# Side-chain edits in a minibinder against a MarR family regulator

The target was a DNA-binding transcriptional regulator of the MarR family from Bacteroidota.

Target sequence: MESFLDQSAGYLINMTALLLKREMTGALSRNKINVTPEQWAILNRLSENSGLSQKEVAKRTFKDNANITRILDKLEKKGMVKRQMDANDRRVWKIHITKEGKRVRDQIEPLAKEILQKATHGIDPKDVQTFNAAAKKMLQNLGQ

Starting binder sequence: DDDKEEFRESIKEQIKEFEEFLRDIEKEIEKTPKNSKEYNILQKWANFVKEVLKELYEMLKEL

The two are predicted to dock like this:
């Protein structure tokens, strides 16, 4: 029989993730920034690693392929990403962040940092690092 | 206008996610002995999610 503590961790993780997304939505809306939180997540990953395939973007953002295609189409229409055929495999398209995508990502980064600082207020940085390690292990155990 | 519609879609998706979370909490409440610690915690979570949903619906109205 699973203990209540096991169930509480799942509810806490899910609730925290949803509340962080709500905070980001509010910040983007108040600052009149022309992306959604979902579009922000994609831009952020591409800023870290430009040239990812659509499957790699989906994996890193934990979204299915149909959802990723829709988001990438909108970002491409906004001139924030570009698709480029892989020089080594013509069947693979690579997704690159553009200068405009980088500019918008950089505009949002301080807002995202402020939200994270609010969410982690009063938590020892060592405990945050321990939490991050545990979360990475959980992702690995779940096939990420 | 396209930007407004994208924000509405994002908020509606968030509402759906919180509604699904609320349903999961309510199902767990049904399985939980009344007046237990777990029952009281789950009830507080359900009430909090309902307040979050109210705020999201208000945000949607303002767009």
């Amino acid at each position: 029989m699973e203990s209540f503590l096991d169930q509480s961790a799942g509810y806490l993780i899910n609730m925290t993730a949803l509340l962080l997304k709500r905070e980001m939505t509010g910040a983007l809306s108040r600052n009149k920034i022309n992306v959604t939180p979902e579009q922000w997540a994609i831009l952020n990953r591409l800023s870290e690693n430009s040239g990812l395939s659509q499957k790699e973007v989906a994996k890193r953002t934990f979204k299915d392929n149909a959802n990723i295609t829709r988001i990438l189409d909108k970002l491409e229409k906004k001139g924030m990403v570009k698709r480029q055929m892989d020089a080594n495999d013509r069947r693979v398209w690579k997704i690159h962040i553009t200068k405009e995508g980088k500019r918008v990502r950089d505009q949002i980064e301080p807002l995202a940092k402020e939200i994270l600082q609010k969410a982690t207020h009063g938590i020892d940085p060592k405990d945050v690092q321990t939490f991050n390690a545990a979360a990475k292990k959980m992702l690995q155990n779940l096939g990420q | 206008d396209d930007d407004k519609e994208e924000f509405r879609e994002s908020i509606k998706e968030q509402i759906k996610e919180f509604e699904e979370f609320l349903r999961d909490i309510e199902k767990e409440i049904e399985k939980t002995p009344k007046n237990s610690k777990e029952y009281n915690i789950l009830q507080k979570w359900a009430n909090f999610v309902k307040e979050v949903l109210k705020e999201l619906y208000e945000m949607l109205k303002e767009l």

Every structure and every effect on binding described here was a computational prediction, and none was measured.

## E6W

Replacing binder Glu6 with tryptophan loosened the predicted hold on the target. The glutamate, in helix 1, had hydrogen-bonded to target Gln39, rested against Lys74 and formed a salt bridge with Lys78. A bulky indole probably suited this polar site poorly, although the variant could not be placed on the target reliably enough to show its contacts. The starting sequence remained the working design.

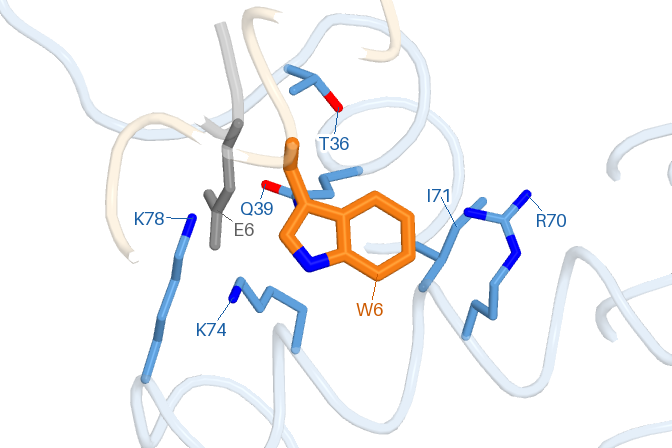
E6W near target Gln39, Lys74 and Lys78, with the old side chain in gray, the new one in orange and target residues in blue. Here and below, any dashes link polar atoms that lie close in one sampled model; the description keeps to bonds found in a majority of the models.

## V52S

V52S was predicted to be a large improvement and became the working design. Binder Val52, in helix 2, had simply leaned against target Arg22, whereas serine formed a hydrogen bond with it. The gain plausibly came from giving the arginine a small polar partner in place of a branched hydrocarbon.

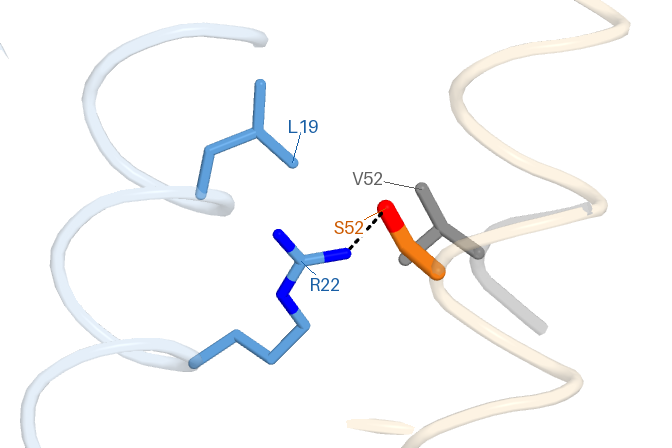
V52S beside target Leu19 and Arg22.

## F21L

Predicted affinity after F21L stood level with that of the working design, which was retained. Binder Phe21, in helix 1, had covered target Tyr11, Asn14, Met15 and Leu18. Leucine kept all but Asn14, while binder Phe7 gained a contact with target Thr36. An aromatic ring thus seemed dispensable if another hydrophobic side chain could span the patch.

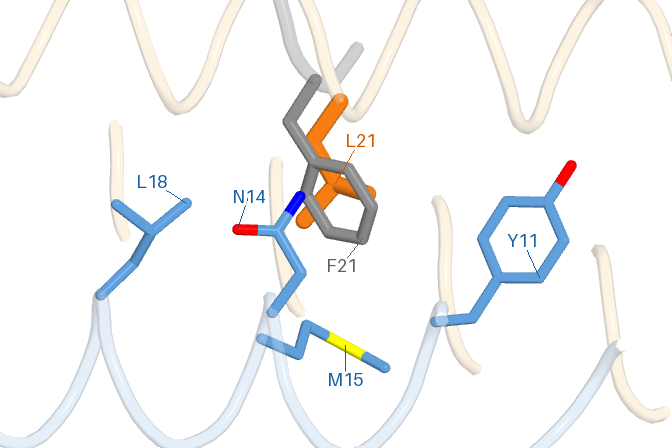
F21L among target Tyr11, Asn14, Met15 and Leu18.

## D24W

D24W undermined the modelled interaction and was discarded. Binder Asp24, in helix 1, had only grazed target Tyr11, and tryptophan lay properly against it. Elsewhere, binder Val49 gained contact with target Met15, but binder Trp45 lost target Ser8. The large ring may have disturbed the neighboring fit, though the contacts did not settle the cause.

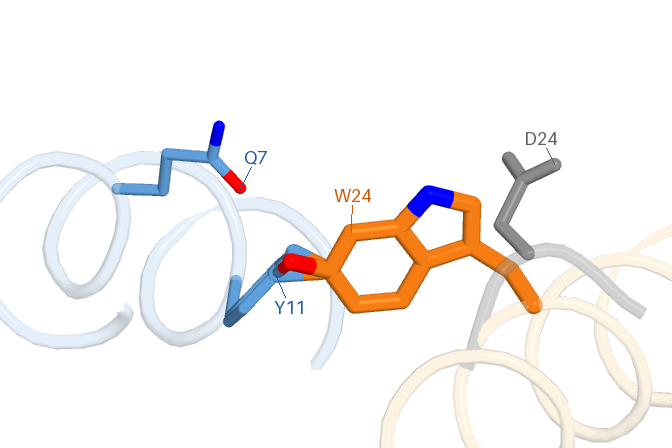
D24W near target Gln7 and Tyr11.

## E13Y

With tyrosine in place of binder Glu13, the predicted hold was neither tighter nor looser. The edit removed a negative charge from helix 1 that had lain close to target Glu38, but the tyrosine made only slight contact with that residue. Any repulsion had apparently cost little, and the edit was not kept.

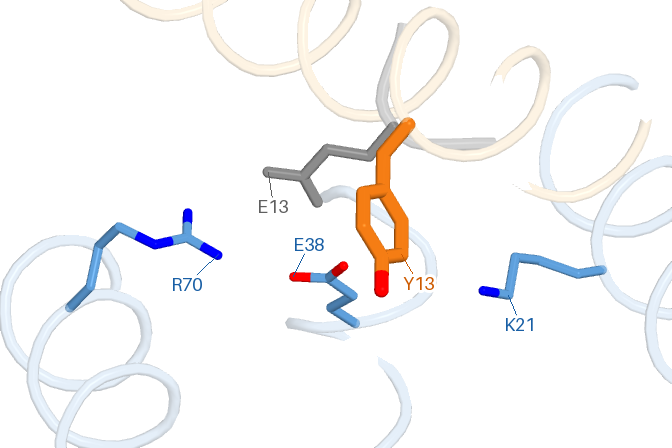
E13Y with target Lys21, Glu38 and Arg70.

## N35G

N35G was computed to make no real difference and was set aside. Binder Asn35 lay in the loop between the helices, and neither it nor glycine made lasting contact with the target, so there was presumably little to gain or lose.

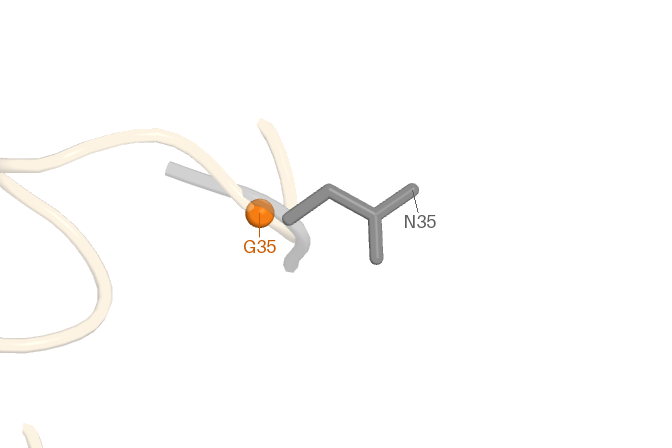
N35G, with no target residue close enough to be drawn.

## E38R

Predicted affinity after E38R fell below that of the working design, and the variant was dropped. The binder's own Glu38, in helix 2, had rested on target Phe4, whereas arginine merely brushed Ser3 and Leu5. Binder Ile41 also lost Phe4, although binder Val49 gained target Met15. Uncovering the phenylalanine offered a likelier explanation than the charge reversal as such.

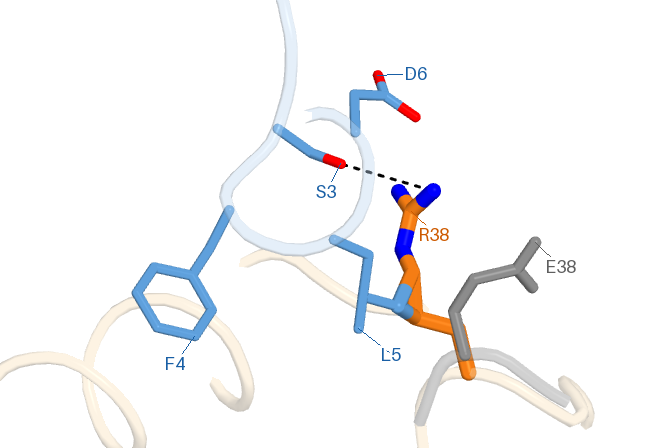
E38R beside target Ser3, Phe4, Leu5 and Asp6.

## F48I

F48I reinforced the modelled interaction and joined V52S in the working design. Binder Phe48, in helix 2, had touched target Met15 and Leu19 in the starting complex, but only Met15 once Ser52 was present. Isoleucine engaged both, suggesting that a compact, branched side chain fitted these aliphatic residues better than a flat ring.

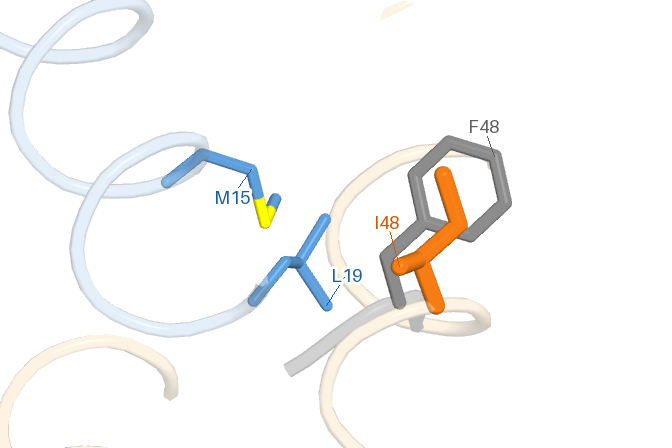
F48I against target Met15 and Leu19.

## I11V

Shortening binder Ile11 to valine left the predicted hold essentially unchanged, and isoleucine was retained. This helix 1 residue had sat against target Thr25, which valine scarcely reached. The contact appeared to contribute little, perhaps because binder Phe7 and Gln14 also engaged that threonine.

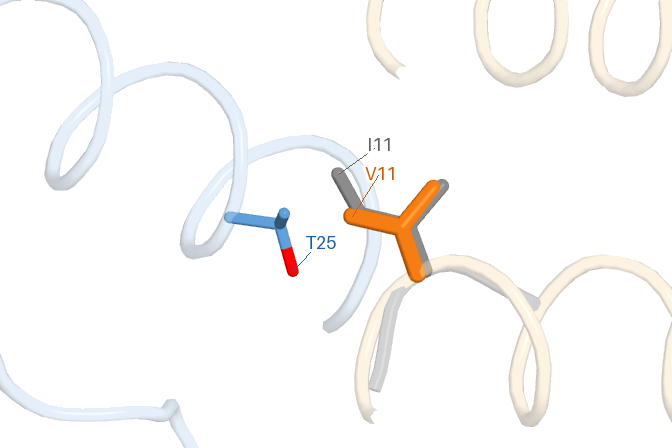
I11V next to target Thr25.

## F21V

F21V was a predicted impairment and was not carried forward. Valine gave up the contacts of binder Phe21 with target Tyr11 and Met15 and only skimmed Asn14 and Leu18, while binder Glu38 lost target Phe4. Since leucine had been tolerated, the position seemed to need reach as well as hydrophobicity. Valine's lower preference for helices may also have contributed.

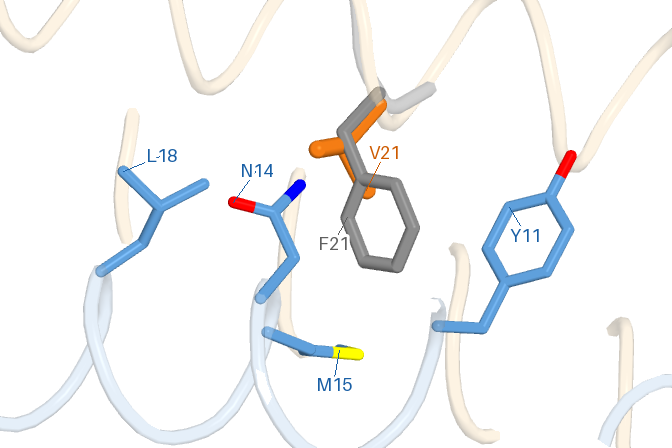
F21V among target Tyr11, Asn14, Met15 and Leu18.

## D24M

After D24M, computed affinity matched that of the working design, so binder Asp24 stayed. Methionine, like aspartate, made only marginal contact with target Tyr11. This suggested that the earlier penalty for tryptophan had arisen from its rigid bulk and not from removal of the charge.

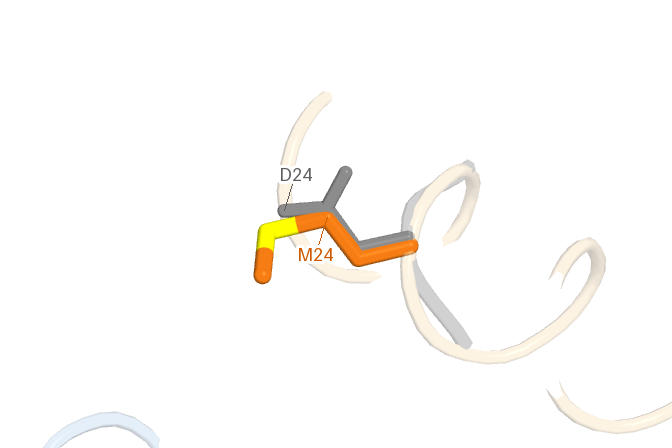
D24M, with no target residue close enough to be drawn.

## S10A

S10A left the predicted interaction undisturbed and was not adopted. Binder Ser10, in helix 1, lay against target Thr36, and alanine did the same. A small side chain seemed sufficient there, with or without a hydroxyl.

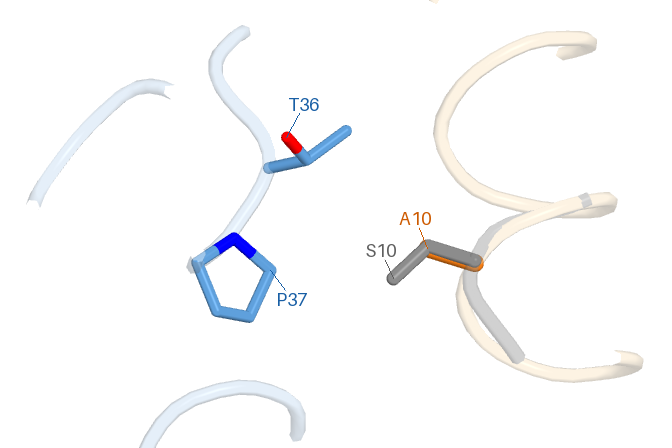
S10A beside target Thr36 and Pro37.

## F7Y

Exchanging binder Phe7 for tyrosine weakened the modelled hold, and the edit was rejected. The phenylalanine, in helix 1, had nestled among target Thr25, Leu28, Ser29 and Val35. Tyrosine added hydrogen bonds to the backbone of Thr25 and Ser29 but lost Val35, and binder Met59 lost target Thr25. The new bonds may not have repaid the cost of burying a hydroxyl and shifting the ring.

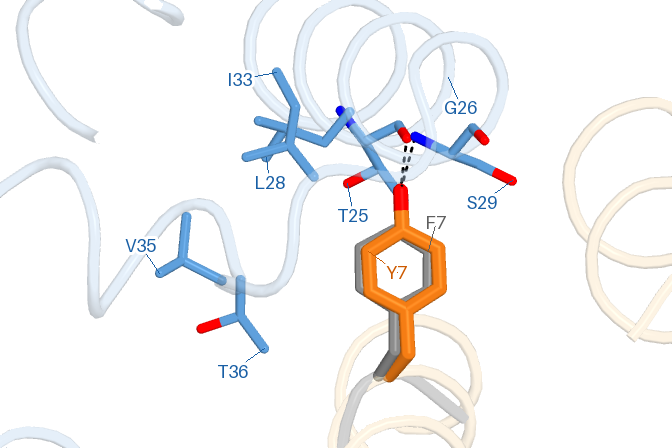
F7Y among target Thr25, Leu28, Ser29 and Val35.

## E6Q

E6Q was predicted to be roughly neutral and was not kept. Binder Glu6 by then formed salt bridges with target Lys74 and Lys78. Glutamine gave these up, but kept the hydrogen bond to Gln39, still touched Lys74 and hydrogen-bonded to Lys78. Binder Ser10 gained a hydrogen bond to target Glu38, while binder Leu42 and Trp45 lost target Phe4 and binder Met59 lost target Thr25. A neutral polar group could apparently stand in for the charge.

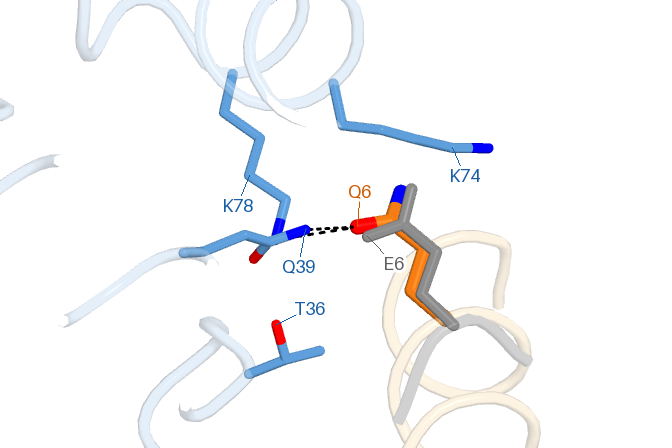
E6Q with target Gln39, Lys74 and Lys78.

## E6D

Predicted affinity after E6D was on a par with that of the working design, which kept Glu6. Though shorter, aspartate preserved the hydrogen bond to target Gln39 and the salt bridges to Lys74 and Lys78, and binder Ser10 again bonded to target Glu38. Taken with the glutamine and tryptophan variants, this pointed to a need for modest size and polarity more than for an exact length.

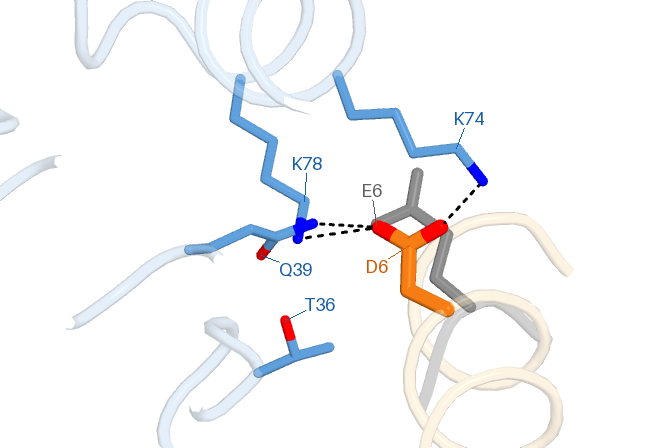
E6D with target Gln39, Lys74 and Lys78.

## L56F

Under L56F, the computed interaction held steady, and the edit was left out. Binder Leu56, in helix 2, had lain along target Arg22, as did phenylalanine, while binder Met59 lost contact with target Thr25. The ring seemed to offer the arginine no net advantage over leucine.

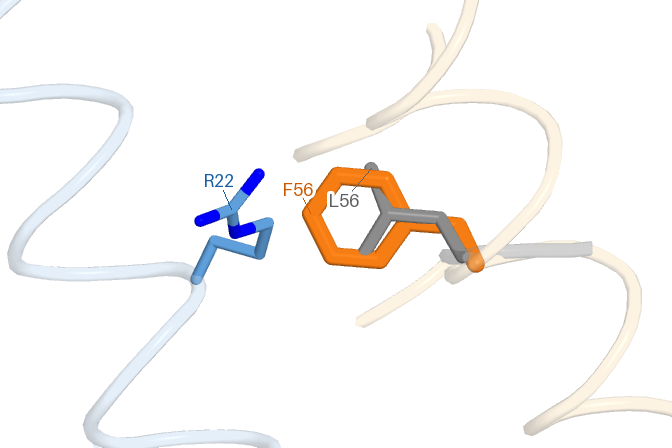
L56F alongside target Arg22.

## The design carrying V52S and F48I

The best design overall combined V52S and F48I. It was predicted to bind far better than the starting sequence, and its interface was modelled with confidence.

Final binder sequence: DDDKEEFRESIKEQIKEFEEFLRDIEKEIEKTPKNSKEYNILQKWANIVKESLKELYEMLKEL

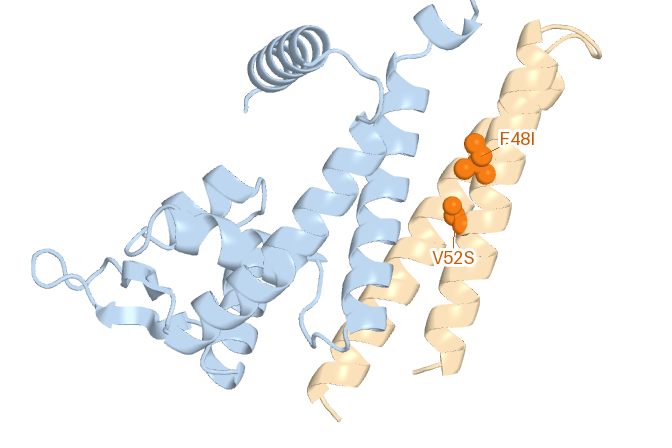
The final complex, with the target in pale blue, the binder in pale orange and the side chains changed by V52S and F48I as orange spheres.

## What the predictions favored against this target

The predictions favored hydrophobic cover for the target's Tyr11, Met15, Leu18 and Leu19. Binder position 21 needed the reach of phenylalanine or leucine, and position 48 did better with isoleucine than with phenylalanine. Binder Phe18 and Trp45 also covered this surface but were never varied. On either side, the models preferred a plain phenyl ring at binder position 7, against target Leu28 and Val35, and glutamate over arginine at position 38, against target Phe4.

Among the polar contacts, the largest predicted gain came from serine at binder position 52, hydrogen-bonded to target Arg22. Position 6 accepted glutamate, aspartate or glutamine facing target Gln39, Lys74 and Lys78. The edits tried at binder positions 10, 11, 13, 35 and 56 changed little.

The predictions argued against tryptophan at binder positions 6 and 24, valine at 21, tyrosine at 7 and arginine at 38. An added contact or hydrogen bond did not by itself ensure a predicted gain, and both accepted edits introduced a smaller side chain that appeared better matched to its target neighbors.